# Reading an Antibody Interface on a MoaD/ThiS Family Protein

The target is a MoaD/ThiS family protein from Archaea, one of the small sulfur carriers that share the ubiquitin fold. Its sequence is: MLIMKIKLLYDRGEKIIEVDKDVKVRDILERAGINTETVIVKKDGNIVTEEEELKTGDIIEAVRIISGG

The binder is an antibody Fv, a heavy and a light variable domain. The starting design is: VH: QVQLVQSGGEVKKPGASVKVSCKASGYTFTDAIISWVRQAPGQGLEWMGWIDPSDGVTNYEQKFQGRVTMTTDTSTGTAYMELRSLTSDDTAVYYCARTHIKNPDDGKITREEVWGQGTTVTVSS VL: DIQLTQSPDSLAVSLGERATINCKSSQSKSGGIKIIPSVAWYQQKPGQPPKLLIYWIDDRASGVPDRFSGSGSGTDFTLTISSLQAEDVAVYYCQQEYNGLYTFGGGTKVDIK

Folding the sequences together gives this model.
Amino acid sequence: MLIMKIKLLYDRGEKIIEVDKDVKVRDILERAGINTETVIVKKDGNIVTEEEELKTGDIIEAVRIISGG
Amino acid sequence: QVQLVQSGGEVKKPGASVKVSCKASGYTFTDAIISWVRQAPGQGLEWMGWIDPSDGVTNYEQKFQGRVTMTTDTSTGTAYMELRSLTSDDTAVYYCARTHIKNPDDGKITREEVWGQGTTVTVSS
Amino acid sequence: DIQLTQSPDSLAVSLGERATINCKSSQSKSGGIKIIPSVAWYQQKPGQPPKLLIYWIDDRASGVPDRFSGSGSGTDFTLTISSLQAEDVAVYYCQQEYNGLYTFGGGTKVDIK
């Protein structure tokens, strides 16, 4: 496994993340400077926890949590 | 179904302003951003900026900061791009484009894009 | 400073042969977990608006024939047309998104040899 590629959608932006090791959602959010407690994460449309393991080609959408609404 | 229809071509003098409209239909207007891209005769594509109709937030390319204003009218589903202090270097076809992230219940997240037909703006003395 | 260098400026390829277009970004950071540009590819024929072919480096847009493919890693990105058809004569643009800003490459004119 040389390079794994993850697609992250956040704040109307798109980030492509390359990694050379096994990673979890938490690792990607931390690298992108996203506080894991401020978002709900979807992987390919399904809500997942920050402990979800990732594979190449996964699309992660981080949606801001808005209190009360 | 999704369609962007732009206003007609315009001829302007140096120093004037132009405001191009982009009427959107076939979708919920606030669900997707609108980008503006121009192309001078015989030249490549140049991104100018985008606007998010859901909250009016804009992001402009630095070259256009201070000269461009992008707005929307959510009641009519129309986006606008105004470019001020025109020079002959602003002669171009101006395009609007709608970018939508489609997140179906049982399918893969995809990106879809629809472009307007373009508006020719000619700046000459 | 964000730059996107597209090459070649023009390309002539025999019908049915492979066409390869390259795009190089000035942005990349080394490390174990890297953020790289989100790259898209567009096709434009005379008198028409651009058409999205590829987004997020290697995802093909709806309705785009599977002879079009994108690839890339780090700062180097490629559009490949595996078997050039007559209707593929056009100008092709790469586009990158990085930190909310978009930049187009200079374009590659593809013709039949």

Binder residues carry the prefix H: or L: and are numbered sequentially along each chain; residues without a prefix belong to the target. All structures and outcomes here are computed: the changes in binding are predictions, and none has been measured.

## How the starting design sits

In the starting model, the antibody lies along the target strand from G13 to V19. The first light-chain loop follows this strand, with L:I36 and L:K34 pairing backbone to backbone with I16 and E18. The second light-chain loop brings L:D58 and L:D59 to the lysines K5 and K7, while L:W56 covers K7, L9 and I59. On the heavy chain, H:W50, H:D52, H:D55 and H:V57 surround R12, and the third loop reaches E14, I59 and E61.

Each design below makes one swap in the best design so far, called the reference. Try to answer each question before reading its result.

## The light-chain loops along the strand

Design 1. L:E97 sits in the third light-chain loop. Its side chain hydrogen-bonds to the backbone of E14, yet its negative charge lies close to that residue's own. We introduce L:E97Y. What happens to binding?

Result: Binding is predicted to increase, and L:E97Y joins the reference. The tyrosine lies against G13 and E14. A likely reason is that the swap removes a clash of like charges and adds an aromatic surface.

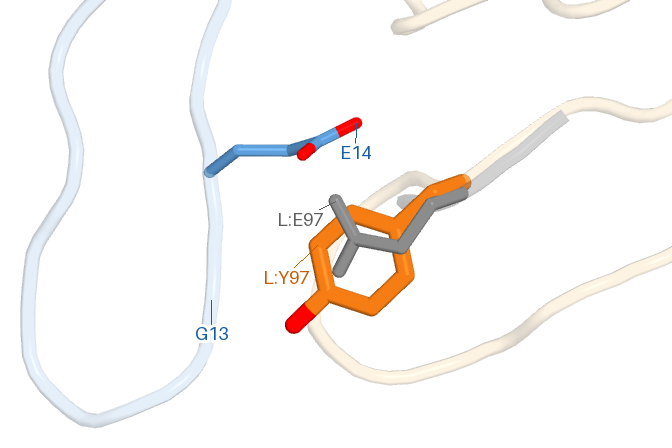
Close-up of L:E97Y with target residues G13 and E14; the old side chain is gray, the new one orange and the target's residues blue. In every panel, a dashed line is a polar contact in that particular model; the discussion ignores those that don't recur across predictions.

Design 2. L:I35, in the first light-chain loop, rests its greasy side chain on K15 and R31. Is the L:I35Y variant a poorer binder of the target than the reference?

Result: Yes, a poorer binder by prediction, so the reference keeps isoleucine. The tyrosine still touches K15, adds I17 and hydrogen-bonds to the backbone of R31. The local contacts therefore don't explain the drop. Losses appear elsewhere: H:V57 leaves R12, and H:R111 loses its salt bridge with E14.

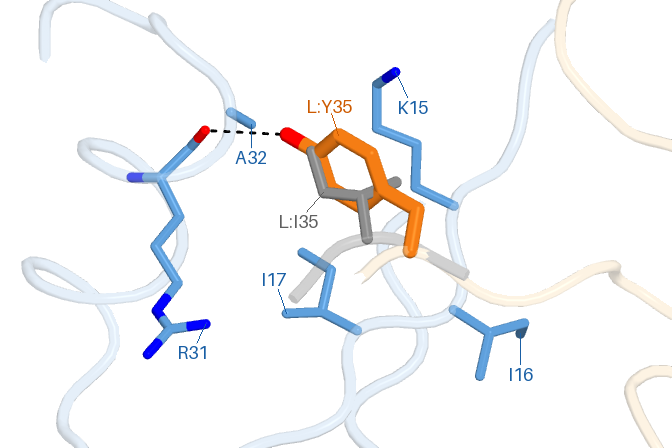
Close-up of L:I35Y with target residues K15, I16, I17, R31 and A32.

Design 3. L:S38, near the end of the same loop, hydrogen-bonds to E14 and nestles against E14 and I16. L:S38Y: keep or toss, binding-wise?

Result: Toss; predicted binding worsens greatly. The model no longer settles on a reliable bound arrangement, so there are no new contacts to interpret. Tyrosine keeps a hydroxyl but is far larger than serine, and probably doesn't fit in so small a space.

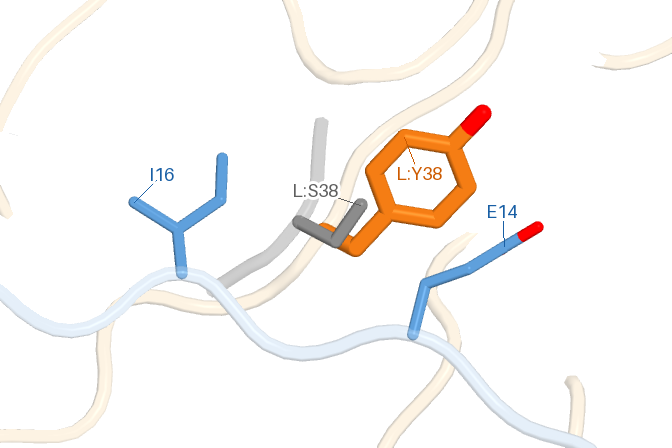
Close-up of L:S38Y with target residues E14 and I16.

Design 4. L:I57, in the second light-chain loop, lies against K5 and I16. Could you describe how the L:I57V variant fares compared with the reference?

Result: It is expected to fare worse, and isoleucine stays. Valine still meets I16 but no longer reaches K5, which suits its shorter side chain. Nearby, L:S73 loses a hydrogen bond to E18 while L:N99 gains one to K15, so the shorter side chain may be only part of the story.

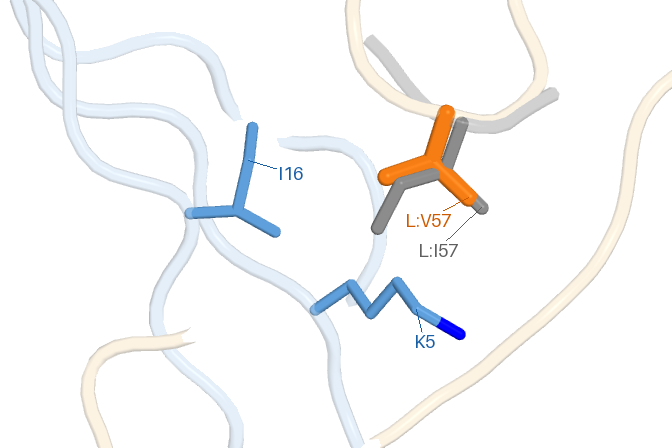
Close-up of L:I57V with target residues K5 and I16.

## The first light-chain loop, from base to tip

Design 5. Back at L:S38, the serine still has its hydrogen bond to E14 and its contact with I16. Can L:S38P be ordered without worrying about losing binding?

Result: No, binding likely drops, and by a large margin in the prediction. Again the model finds no dependable bound arrangement. Proline is compact, but it has no hydroxyl with which to replace serine's hydrogen bond, a probable part of the problem.

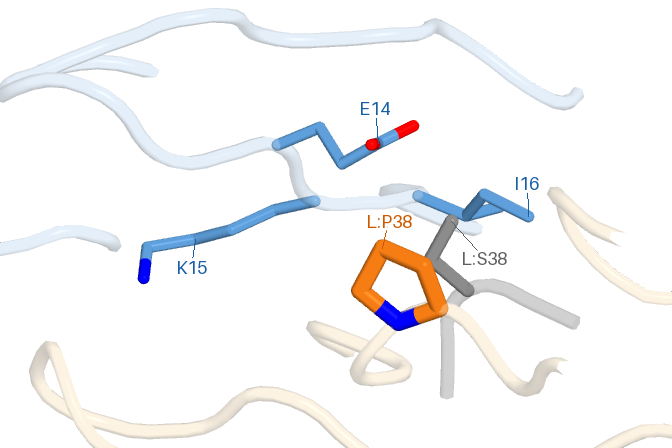
Close-up of L:S38P with target residues E14, K15 and I16.

Design 6. The same serine is now exchanged for a large aromatic residue without a hydroxyl. We introduce L:S38F. What happens to binding?

Result: Binding is predicted to fall sharply, and serine stays in the reference. Once more the bound arrangement can't be trusted. Phenylalanine is both bulky and unable to hydrogen-bond through its side chain, so it plausibly combines the drawbacks of the other two replacements.

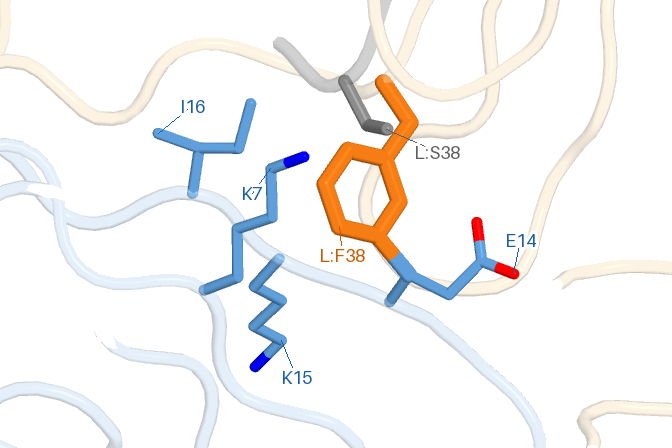
Close-up of L:S38F with target residues K7, E14, K15 and I16.

Design 7. L:P37, next door, makes only slight contact with I16. Is the L:P37F variant a poorer binder than the reference?

Result: Yes, much poorer by prediction, and the proline is retained. No reliable bound arrangement emerges. The old residue's few contacts can't account for so large a loss; proline may matter more for holding the loop's shape, which phenylalanine, with its freer backbone, would not do.

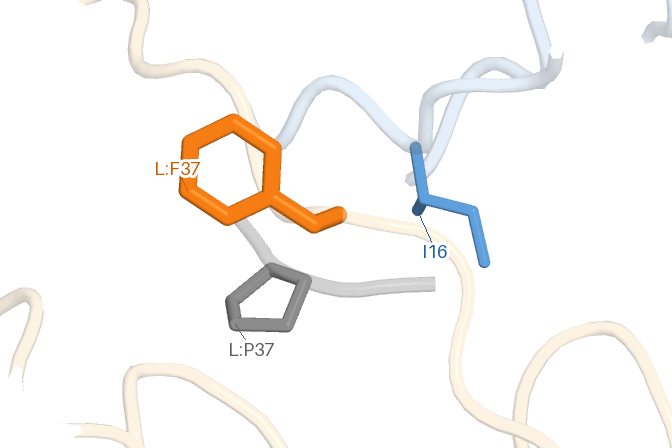
Close-up of L:P37F with target residue I16.

Design 8. L:G32 is at the loop's tip, where it just brushes E18, V19 and D20. L:G32P: keep or toss, binding-wise?

Result: Keep; binding is predicted to improve, and the reference now carries L:E97Y and L:G32P. The proline makes the same light contacts, with a slight touch on K21 besides. That is too little to explain the gain. Proline is stiffer than glycine, so a steadier loop is a possible reason.

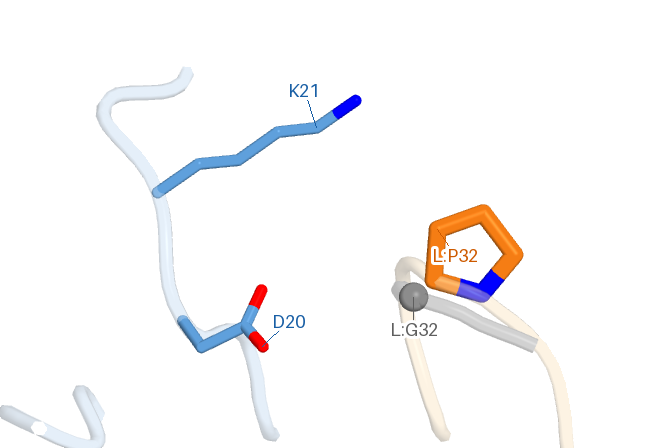
Close-up of L:G32P with target residues D20 and K21.

Design 9. L:K29 lies along R31, although both side chains are positively charged. Could you describe briefly how the L:K29Q variant fares against the target?

Result: It is predicted to fare about equally, so the reference is unchanged. Glutamine removes the like charge and hydrogen-bonds to R31. In exchange, the backbone of L:S30 loses its hydrogen bond to R31, and L:K34 moves off E18; these changes may offset one another.

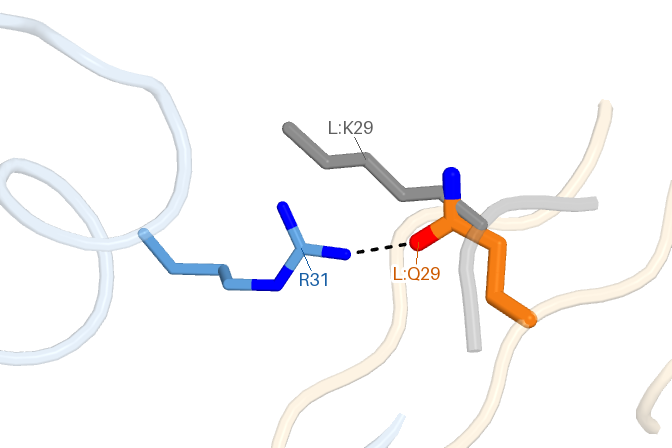
Close-up of L:K29Q with target residue R31.

Design 10. L:I35 still rests on K15 and R31 in the reference. Can L:I35P be ordered without worrying about losing binding?

Result: No, a large drop is predicted, and isoleucine stays. Proline touches R31 but not K15. Neighbors shift too: the backbone of L:S30 loses its hydrogen bond to R31 and L:I33 leaves D27, though L:K34 gains a salt bridge with E18. Proline's smaller side chain and rigid backbone probably suit this position poorly.

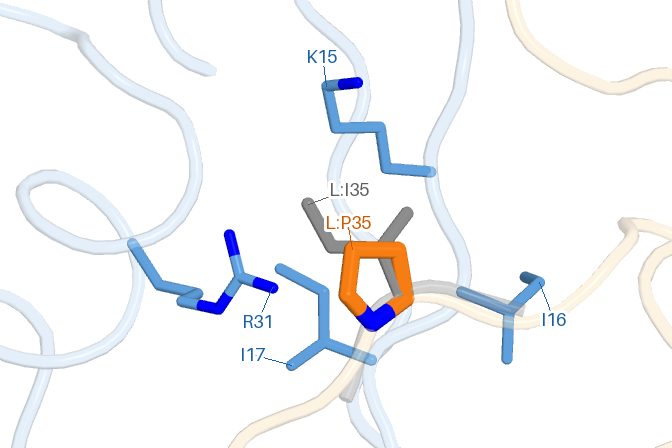
Close-up of L:I35P with target residues K15, I16, I17 and R31.

## The heavy chain's third loop and its light-chain neighbors

Design 11. H:N103, in the third heavy-chain loop, makes a hydrogen bond to the negatively charged E61. We introduce H:N103R. What happens to binding?

Result: Binding is predicted to increase, and H:N103R joins the reference. The arginine lies against E61 and forms a salt bridge with it. Opposite charges offer a natural explanation, even though H:R111 loses its salt bridge with E14 in this model.

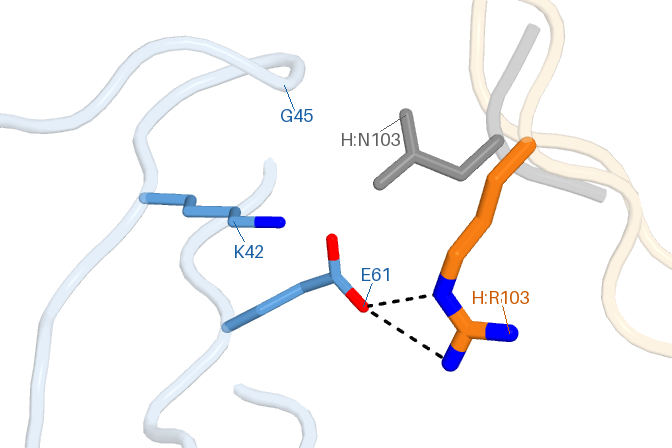
Close-up of H:N103R with target residues K42, G45 and E61.

Design 12. L:K34 pairs backbone to backbone with E18 and rests its side chain there. Is the L:K34R variant a poorer binder than the reference?

Result: No, an equivalent binder by prediction, so lysine stays. The backbone pairing survives, and arginine forms salt bridges with E18 and D20. Against that, the backbone of L:S30 loses its hydrogen bond to R31, while L:K29 and L:I33 lose contacts nearby. Gains and losses may cancel.

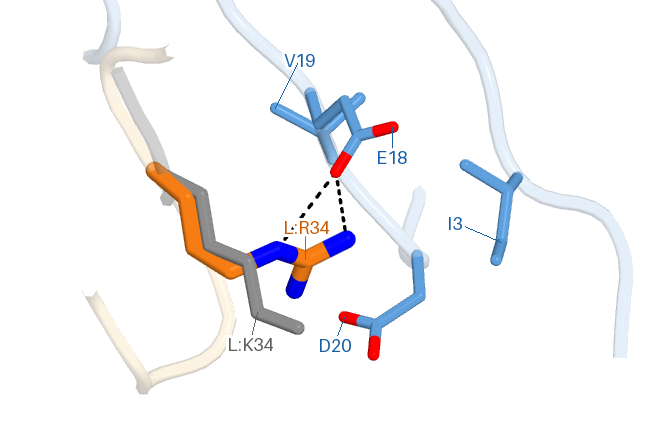
Close-up of L:K34R with target residues I3, E18, V19 and D20.

Design 13. L:I57V returns, now in a reference that also carries L:G32P and H:N103R. The isoleucine lies against K5 and I16, as before. Keep or toss, binding-wise?

Result: Either; predicted binding is unaffected, and the reference keeps isoleucine. This time valine touches both K5 and I16. Since it lost K5 in the earlier, poorer result, keeping that contact may be what matters, and the surrounding design seems to influence it.

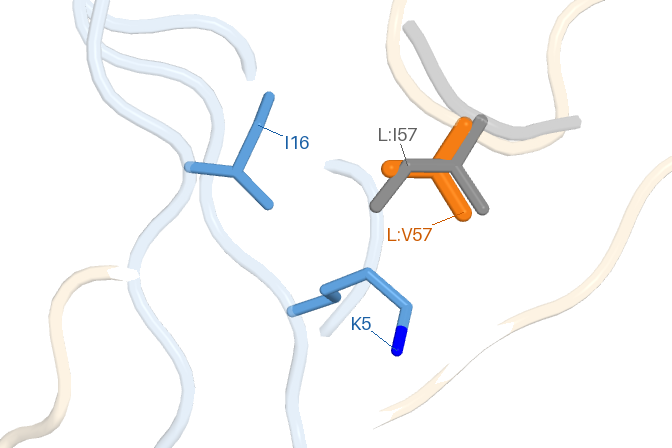
Close-up of L:I57V, in the later reference, with target residues K5 and I16.

Design 14. H:E113, near the end of the third heavy-chain loop, has no steady contact with the target. Could you describe how the H:E113A variant fares?

Result: It is predicted to fare better, and H:E113A joins the reference. Alanine touches nothing on the target either, so any effect must be indirect. H:R111 regains its salt bridge with E14, and L:N99 gains a hydrogen bond to K15, while H:K108 leaves I59. Removing a negative charge near H:R111 might free it for E14, but the contacts don't prove this.

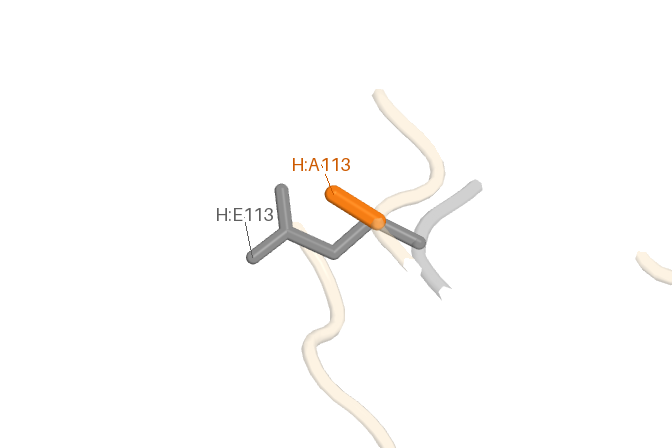
Close-up of H:E113A, where no target residue is close enough to be drawn.

Design 15. In the new reference, H:R111 forms a salt bridge with E14. Can H:R111N be ordered without worrying about losing binding?

Result: No, binding likely drops, and arginine is retained. Asparagine still hydrogen-bonds to E14 but carries no charge. The loss of charge attraction is the simplest explanation.

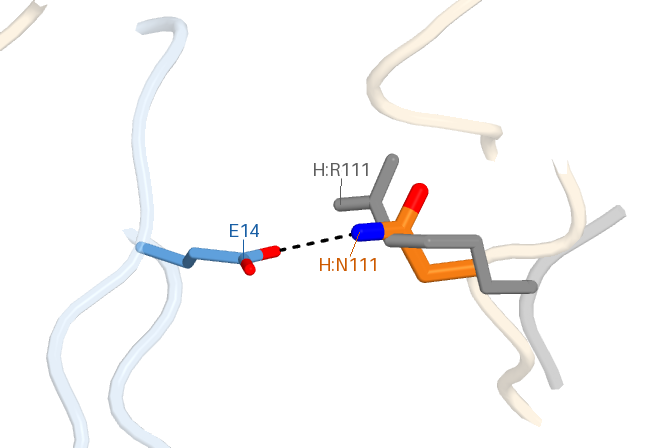
Close-up of H:R111N with target residue E14.

Design 16. L:I36 pairs backbone to backbone with I16 and covers I16 and E18 with its side chain. We introduce L:I36T. What happens to binding?

Result: Binding is predicted to decrease greatly, so isoleucine stays. The backbone pairing and the contact with E18 remain, but the side chain no longer covers I16, and L:S73 loses its hydrogen bond to E18. Threonine is smaller and more polar, a poorer match for a greasy neighbor.

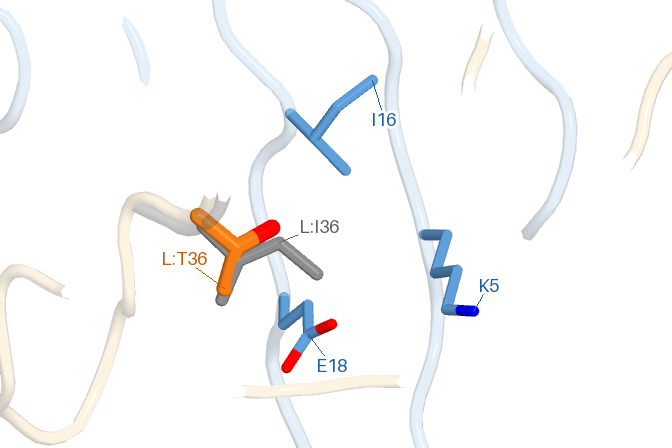
Close-up of L:I36T with target residues K5, I16 and E18.

## The final design

The best design carries L:E97Y, L:G32P, H:N103R and H:E113A. Its predicted binding is far better than the starting design's, and its modelled interface is confident. Its sequence is: VH: QVQLVQSGGEVKKPGASVKVSCKASGYTFTDAIISWVRQAPGQGLEWMGWIDPSDGVTNYEQKFQGRVTMTTDTSTGTAYMELRSLTSDDTAVYYCARTHIKRPDDGKITREAVWGQGTTVTVSS VL: DIQLTQSPDSLAVSLGERATINCKSSQSKSGPIKIIPSVAWYQQKPGQPPKLLIYWIDDRASGVPDRFSGSGSGTDFTLTISSLQAEDVAVYYCQQYYNGLYTFGGGTKVDIK

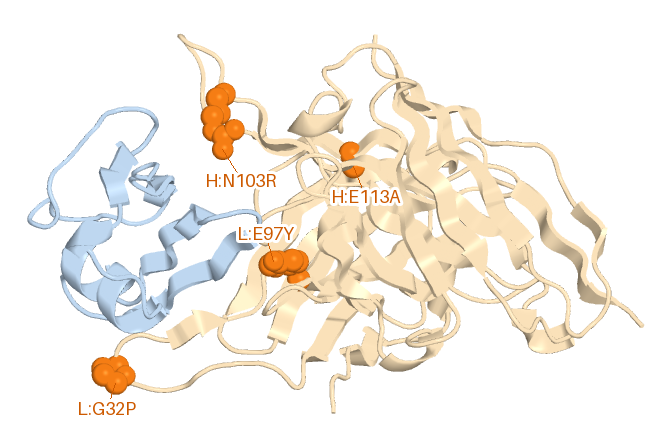
The whole final complex, with the target pale blue, the binder pale orange and the side chains that differ from the start shown as orange spheres.

## What this target wants from a binder

The predictions favor a first light-chain loop that follows the strand from E14 to E18. L:S38 should stay a serine: tyrosine, phenylalanine and proline all fail badly there. L:I36 should stay greasy to cover I16, and L:P37 is best left alone. L:I35 favors isoleucine over both tyrosine and proline. Proline helps at L:G32 yet harms at L:I35 and L:S38, so stiffening pays only in the right place. L:K29 and L:K34 tolerate the similar polar or charged replacements tried.

Acidic target residues favor positive partners: arginine at H:103 for E61 and at H:111 for E14. Negative charge near E14 looks best avoided, since tyrosine improves on glutamate at L:97. The gain from H:E113A fits that pattern, but its cause remains uncertain. At L:57, a greasy side chain that reaches both K5 and I16 is favored; isoleucine is the safer choice, as valine's result depends on its surroundings.

The model also places H:D52 and H:D55 against R12, and L:D59 against K7. These pairings make sense by charge, but no swap tests them, so keeping them is a sensible default rather than a lesson learned.